The target was diadenosine hexaphosphate hydrolase (ATP-forming) from Chloroflexota.

Target sequence: MNDIGALAMIFDEQGRTLLVHQTYDDCKWAFPGGRVELGEAPWEAAVRETKEETGLEVEIVRLISVYYFSDRETLGFHFLCRVIGGQMRVDGNEISEAAFFEPTQLPTPMTVPARQRLADALANCAQPTLRVYDRVEIIR

Starting nanobody, numbered sequentially along the chain: EVQLQASGGGLVQAGGSLRLSCAASRSLDEFVYLGWYRQAPGKQRELVASIIGDVLKNYPDSVKGRFAISRDNAENTVYLQMNSLKPEDTAVYYCNTLDEVLQSFWGQGTQVTVSS

All structures and binding outcomes described here came from computation, and none was measured experimentally.

## Candidate 1: V32Y/I52V

The first candidate combined V32Y in CDR1 with I52V in CDR2. In the parent sequence, the best design at any given stage, V32 rested against target residues L122 and A123, and I52 also met L122. Predicted binding was greatly reduced, and the nanobody could not be placed reliably on the target. Tyrosine may have crowded this hydrophobic helical patch, or valine may have fallen short of it, but the two effects could not be separated.

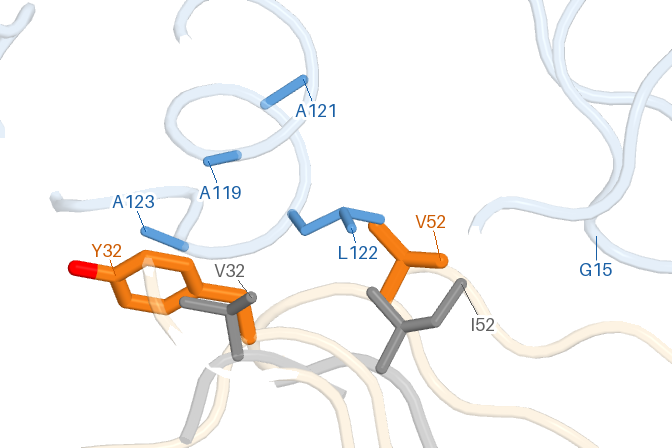
V32Y/I52V near target A119, L122 and A123, with old side chains in gray, new ones in orange and target residues in blue. Dashes in these pictures mark polar contacts in a single prediction; the description keeps to bonds found in a majority of the models.

## Candidate 2: N58H/Y59H

Histidine was introduced at two adjacent CDR2 positions, where N58 had contacted target Q14 and Y59 had only grazed it. Predicted binding was essentially unchanged. H58 reached both Q14 and G15 of the target, while H59 made no consistent contact. This edge of the site seemed to accept a ring at position 58, although the pair brought no net benefit.

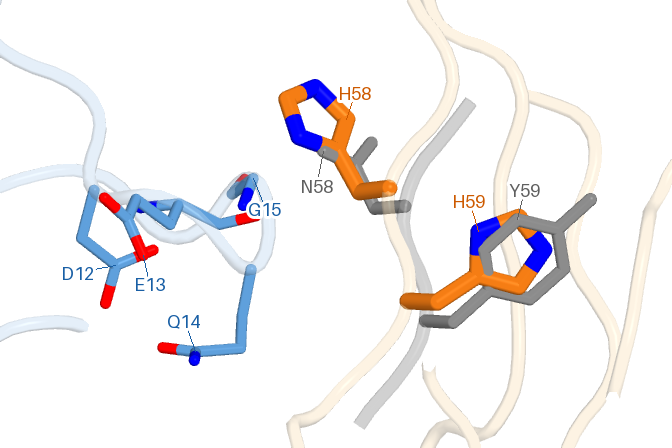
N58H/Y59H beside target residues D12 to G15.

## Candidate 3: V101S/L102F

Both replacements lay in CDR3. V101 had made marginal contact with target Q116, whereas L102 sat against R115, L118 and A119 of the target helix. The result was a large reduction in predicted binding, with no dependable model of the complex. Since L102 had been the more engaged residue, a poor fit of the rigid phenyl ring was the likelier cause, though V101S could have contributed.

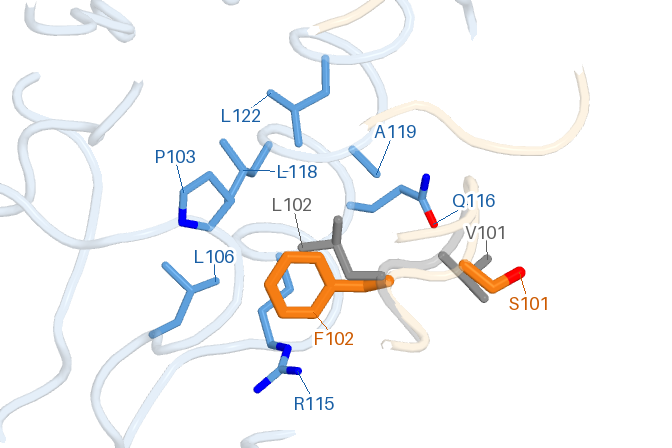
V101S/L102F with target R115, Q116, L118 and A119.

## Candidate 4: D29L/N58F

D29L altered a CDR1 residue with no lasting target contact, and N58F replaced the asparagine beside target Q14. Predicted binding was improved, and this candidate became the parent sequence. L29 remained off the interface, while F58 lay across target E13, Q14 and G15. A broad nonpolar ring plausibly suited this stretch, where glycine leaves the backbone exposed. Neither replacement was tested alone, however, so the gain belonged to the pair.

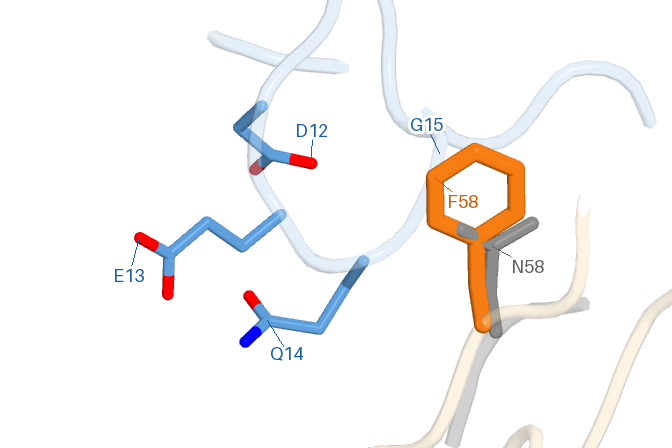
N58F alongside target D12, E13, Q14 and G15.

## Candidate 5: Y59N/L98S

Y59N changed the CDR2 tyrosine that brushed target Q14, and L98S changed a CDR3 leucine that lay against target P103 and T104. Predicted binding fell sharply, and no convincing bound arrangement emerged. Position 59 had already tolerated histidine in candidate 2, which cast more suspicion on L98S. A small, polar serine would offer little nonpolar surface to the proline ring and threonine methyl group.

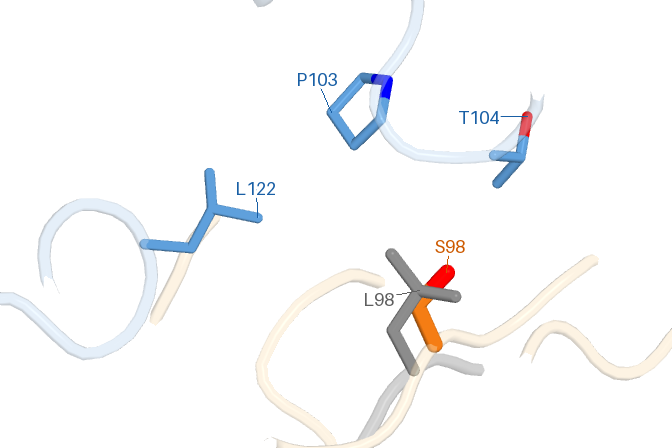
L98S near target P103, T104 and L122.

## Candidate 6: L98F

The single replacement L98F put an aromatic ring in place of the leucine contacting target P103 and T104. Predicted binding was strongly reduced, leaving the position of the nanobody uncertain. Hydrophobicity alone was apparently insufficient here, perhaps because the larger, flatter ring could not occupy the space that leucine filled.

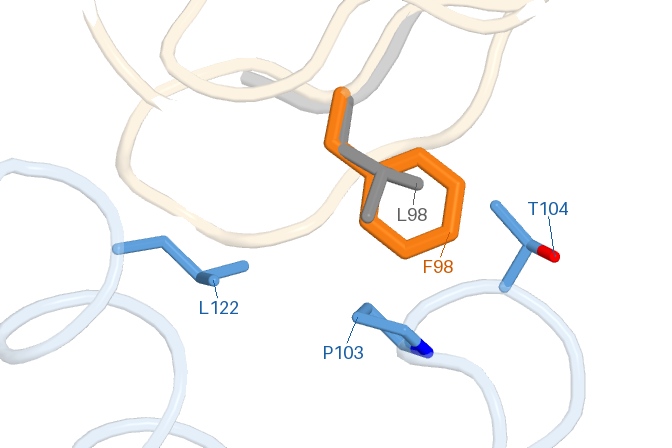
L98F, superimposed on the parent pose, with target P103, T104 and L122.

## Candidate 7: Y33M/F58D/E100R

This candidate altered all three CDRs. Y33 had contacted target P103 and T104, F58 had covered target E13 to G15, and the backbone of E100 had formed a hydrogen bond to target Q116. A large reduction in predicted binding followed, without a reliable complex. The replacements removed two aromatic rings, put an acid near target E13 and reversed a charge in CDR3, and any of these could have been responsible.

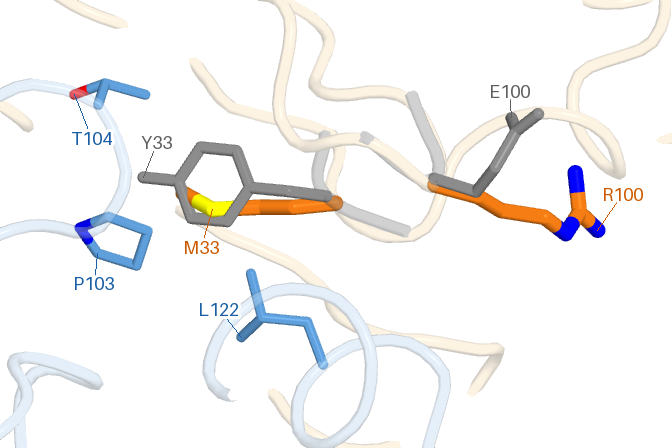
Y33M and E100R, overlaid on the parent pose, with target P103, T104 and L122.

## Candidate 8: L102Y

Tyrosine alone replaced L102, the CDR3 residue seated against target R115, L118 and A119. Predicted binding was greatly reduced. Y102 kept R115 and A119, reached target L106 and formed a hydrogen bond to the backbone of target P103, but it no longer met L118. The nanobody's L98 also lost its contact with P103. The longer side chain seemed to disturb neighbouring hydrophobic contacts at a cost that the new hydrogen bond did not repay.

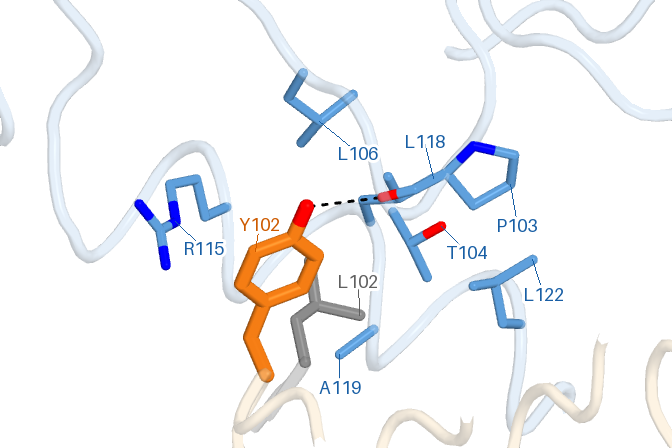
L102Y among target P103, L106, R115, L118 and A119.

## Candidate 9: L98V

L98V shortened the side chain facing target P103 and T104 while keeping it aliphatic. Predicted binding dropped steeply, and no trustworthy placement was obtained. Valine branches closer to the backbone and probably lacked the necessary reach. Together with L98F, this suggested that the position required the particular size and shape of leucine.

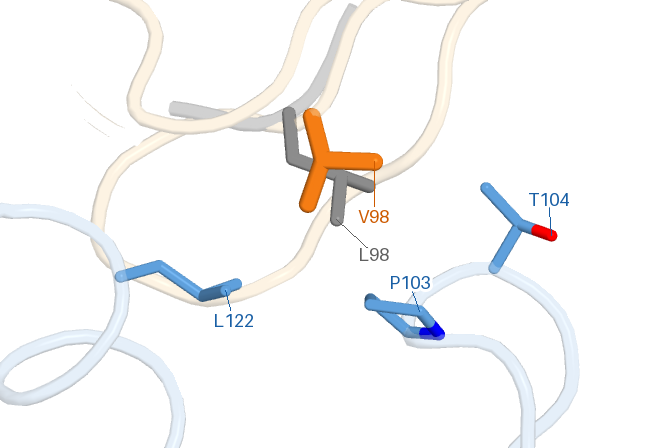
L98V facing target P103, T104 and L122.

## Candidate 10: V32I/F58Y/L102K

V32I enlarged the residue against target L122 and A123, F58Y added a hydroxyl to the ring over target E13 to G15, and L102K introduced a charge against target R115, L118 and A119. Predicted binding was much reduced, and the complex could not be modelled with confidence. Lysine was the most drastic change, bringing a positive charge toward an arginine and a nonpolar patch, but the two conservative replacements could not be excluded.

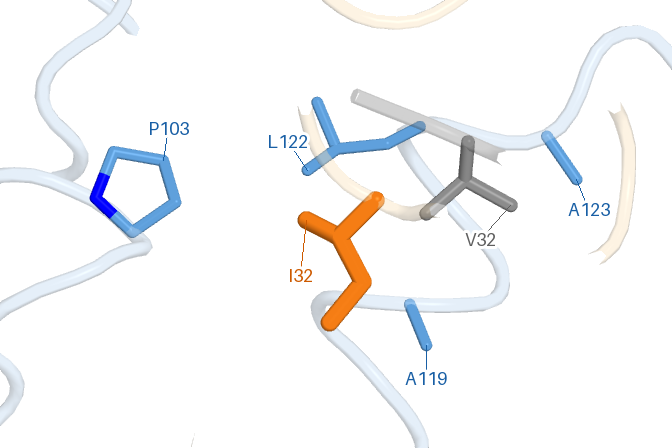
V32I near target A119, L122 and A123.

## Candidate 11: G53Y/L98W/L102D

G53 in CDR2 had formed a backbone-to-backbone hydrogen bond with target L122. Its replacement was combined with changes to L98, on target P103 and T104, and L102, on target R115, L118 and A119. The combination severely reduced predicted binding and gave no credible bound structure. Tyrosine might have obstructed the close backbone approach that glycine allowed, tryptophan was bulkier than the phenylalanine already tried, and aspartate removed a hydrophobic contact surface. Their individual effects remained unknown.

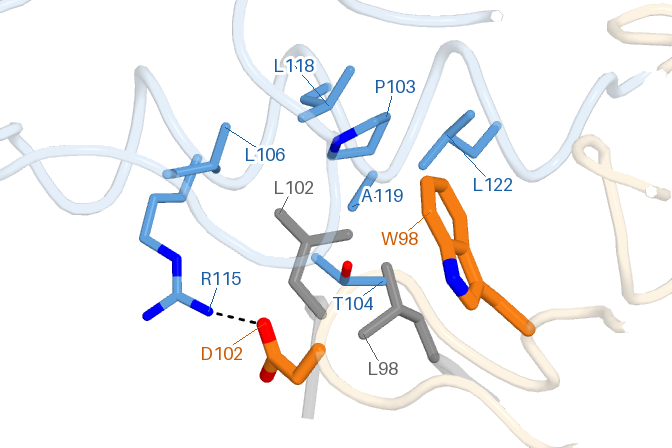
L98W and L102D with target P103, T104, R115, L118 and A119.

## Candidate 12: V55S

V55S replaced a CDR2 valine that had no persistent contact with the target. Predicted binding was improved, and the replacement was carried into the parent sequence. S55 made no consistent contact either, so the contacts did not explain the gain. Removing a branched side chain may have helped the loop adopt a suitable conformation.

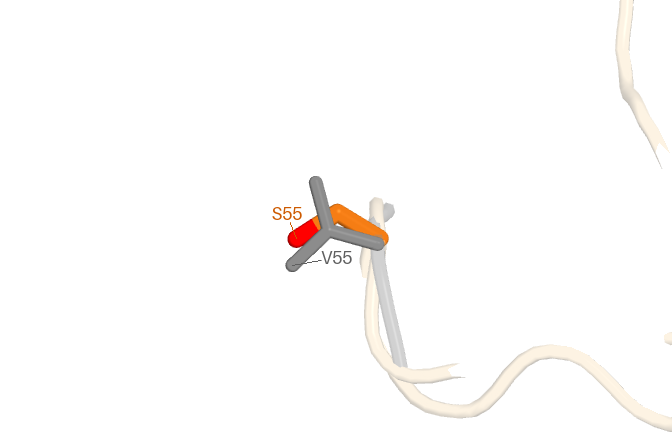
V55S, with no target residue close enough to be drawn.

## Candidate 13: E100S

E100S removed the charge from the CDR3 residue whose backbone formed a hydrogen bond to target Q116. This left predicted binding about the same, and the parent sequence was retained. S100 preserved the bond, which suggested that the main chain mattered more here than the glutamate side chain.

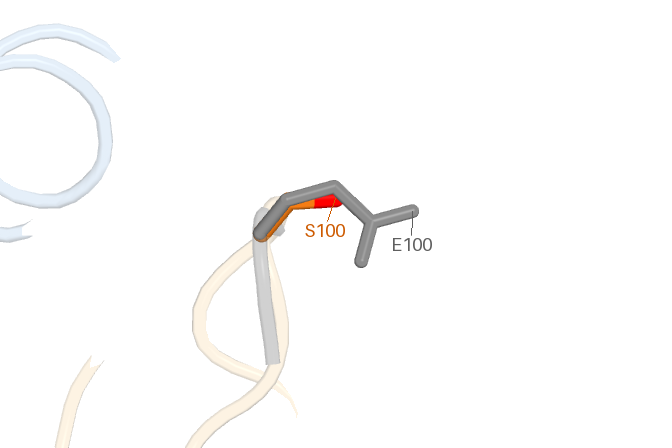
E100S, with no target residue within drawing range.

## Candidate 14: L56R/E100S/Q103E

E100S, at the backbone link to target Q116, was next combined with L56R and Q103E. L56 in CDR2 had lightly touched target N124, and the nanobody's Q103 in CDR3 had no regular contact. Predicted binding was again largely unchanged. S100 kept its hydrogen bond, while neither R56 nor E103 engaged the target consistently. The new charges were probably tolerated because they lay outside the main contact surface.

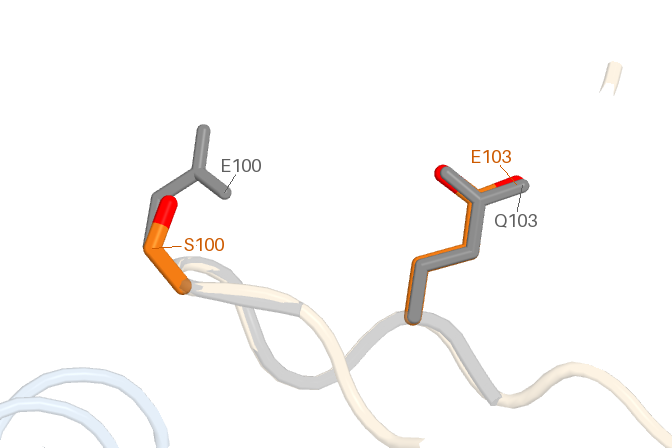
E100S and Q103E, with no target residue near enough to show.

## Candidate 15: L102F

L102F was now made alone, replacing the leucine against target R115, L118 and A119. The reduction in predicted binding was large, and the nanobody had no well-defined placement. This replacement could therefore have accounted for the outcome of candidate 3 without V101S. As with tyrosine, an aromatic ring appeared to fit poorly between the target helix and the adjacent loop.

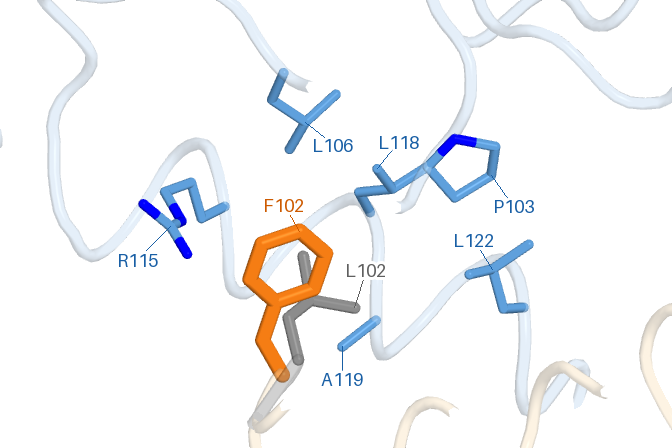
L102F among target P103, L106, R115, L118 and A119.

## Candidate 16: L34M/S55G/Q103E

These replacements fell in CDR1, CDR2 and CDR3 respectively, at residues that had no stable target contact. Predicted binding was improved, making this candidate the new parent sequence. The new residues also stayed clear of the target, but contacts shifted elsewhere. The nanobody's D54 now lay against target N124 and formed a hydrogen bond to it, framework K64 formed a salt bridge with target E13, and F58 lost its contact with E13. Glycine may have freed CDR2 to position the neighbouring D54, although no single replacement could be credited.

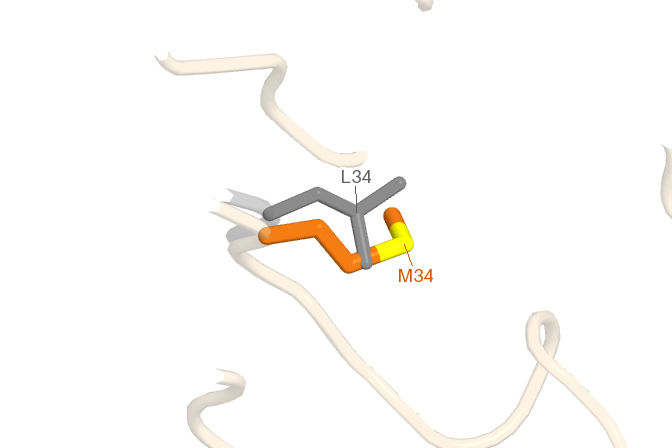
L34M, with no target residue close enough to appear.

## Candidate 17: Y33L

Y33L exchanged the CDR1 tyrosine lying against target P103 and T104 for a smaller aliphatic residue. Predicted binding was reduced, and the replacement was not kept. L33 retained P103 and gained target L122, but lost T104. The broad tyrosine ring probably covered the target loop better, and the contact with L122 did not appear to compensate.

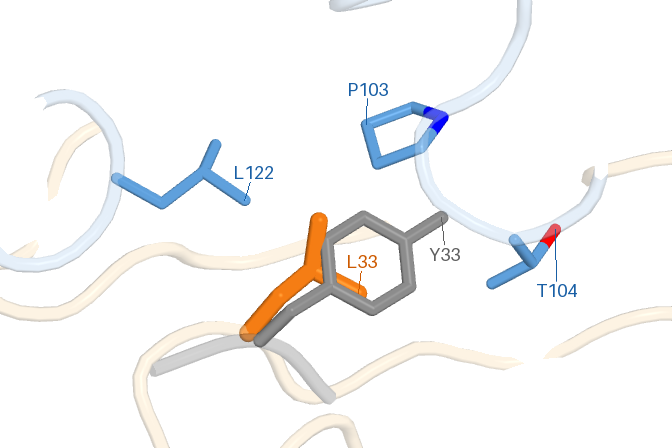
Y33L with target P103, T104 and L122.

## The resulting design and the target's preferences

Candidate 16 was the best design overall. It differed from the starting nanobody by D29L/L34M/V55G/N58F/Q103E, its interface was modelled with confidence, and its predicted binding was greatly improved.

Final sequence: EVQLQASGGGLVQAGGSLRLSCAASRSLLEFVYMGWYRQAPGKQRELVASIIGDGLKFYPDSVKGRFAISRDNAENTVYLQMNSLKPEDTAVYYCNTLDEVLESFWGQGTQVTVSS

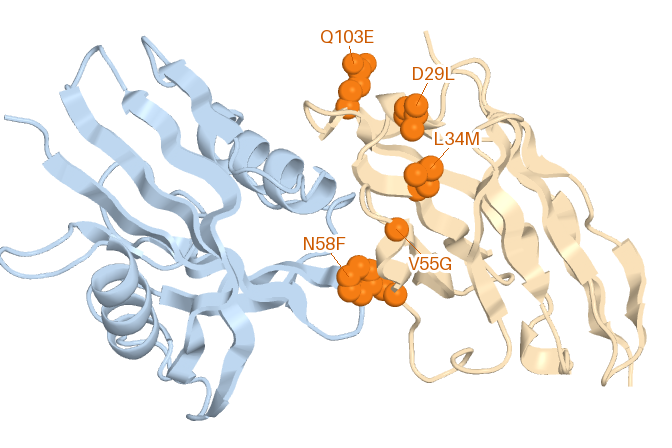
The final complex, with the target in pale blue, the nanobody in pale orange and side chains that differ from the start as orange spheres.

The predictions favored a closely fitted hydrophobic core. Leucine was preferred at nanobody position 98, against target P103 and T104, and at position 102, against target R115, L118 and A119. Tyrosine suited position 33 better than leucine on the same target loop, where framework Y37 also formed a hydrogen bond to T104. The compact aliphatic side chains of V32 and I52 met target L122, with V32 also reaching A123, and G53 bonded to the L122 backbone. These last three positions were varied only in combinations, so the case for keeping them was less direct.

The periphery allowed more freedom. The best model had an aromatic F58 over target Q14 and G15, a hydrogen-bonding D54 at target N124 and a basic K64 opposite target E13. Position 100 reached target Q116 through its backbone and accepted either glutamate or serine, while serine or glycine at position 55 accompanied gains without touching the target. Overall, the predictions favored adjusting these surrounding positions while leaving the core intact, and avoiding aromatic rings at 98 or 102, a shorter side chain at 98 and, less certainly, polar or charged residues in place of either leucine.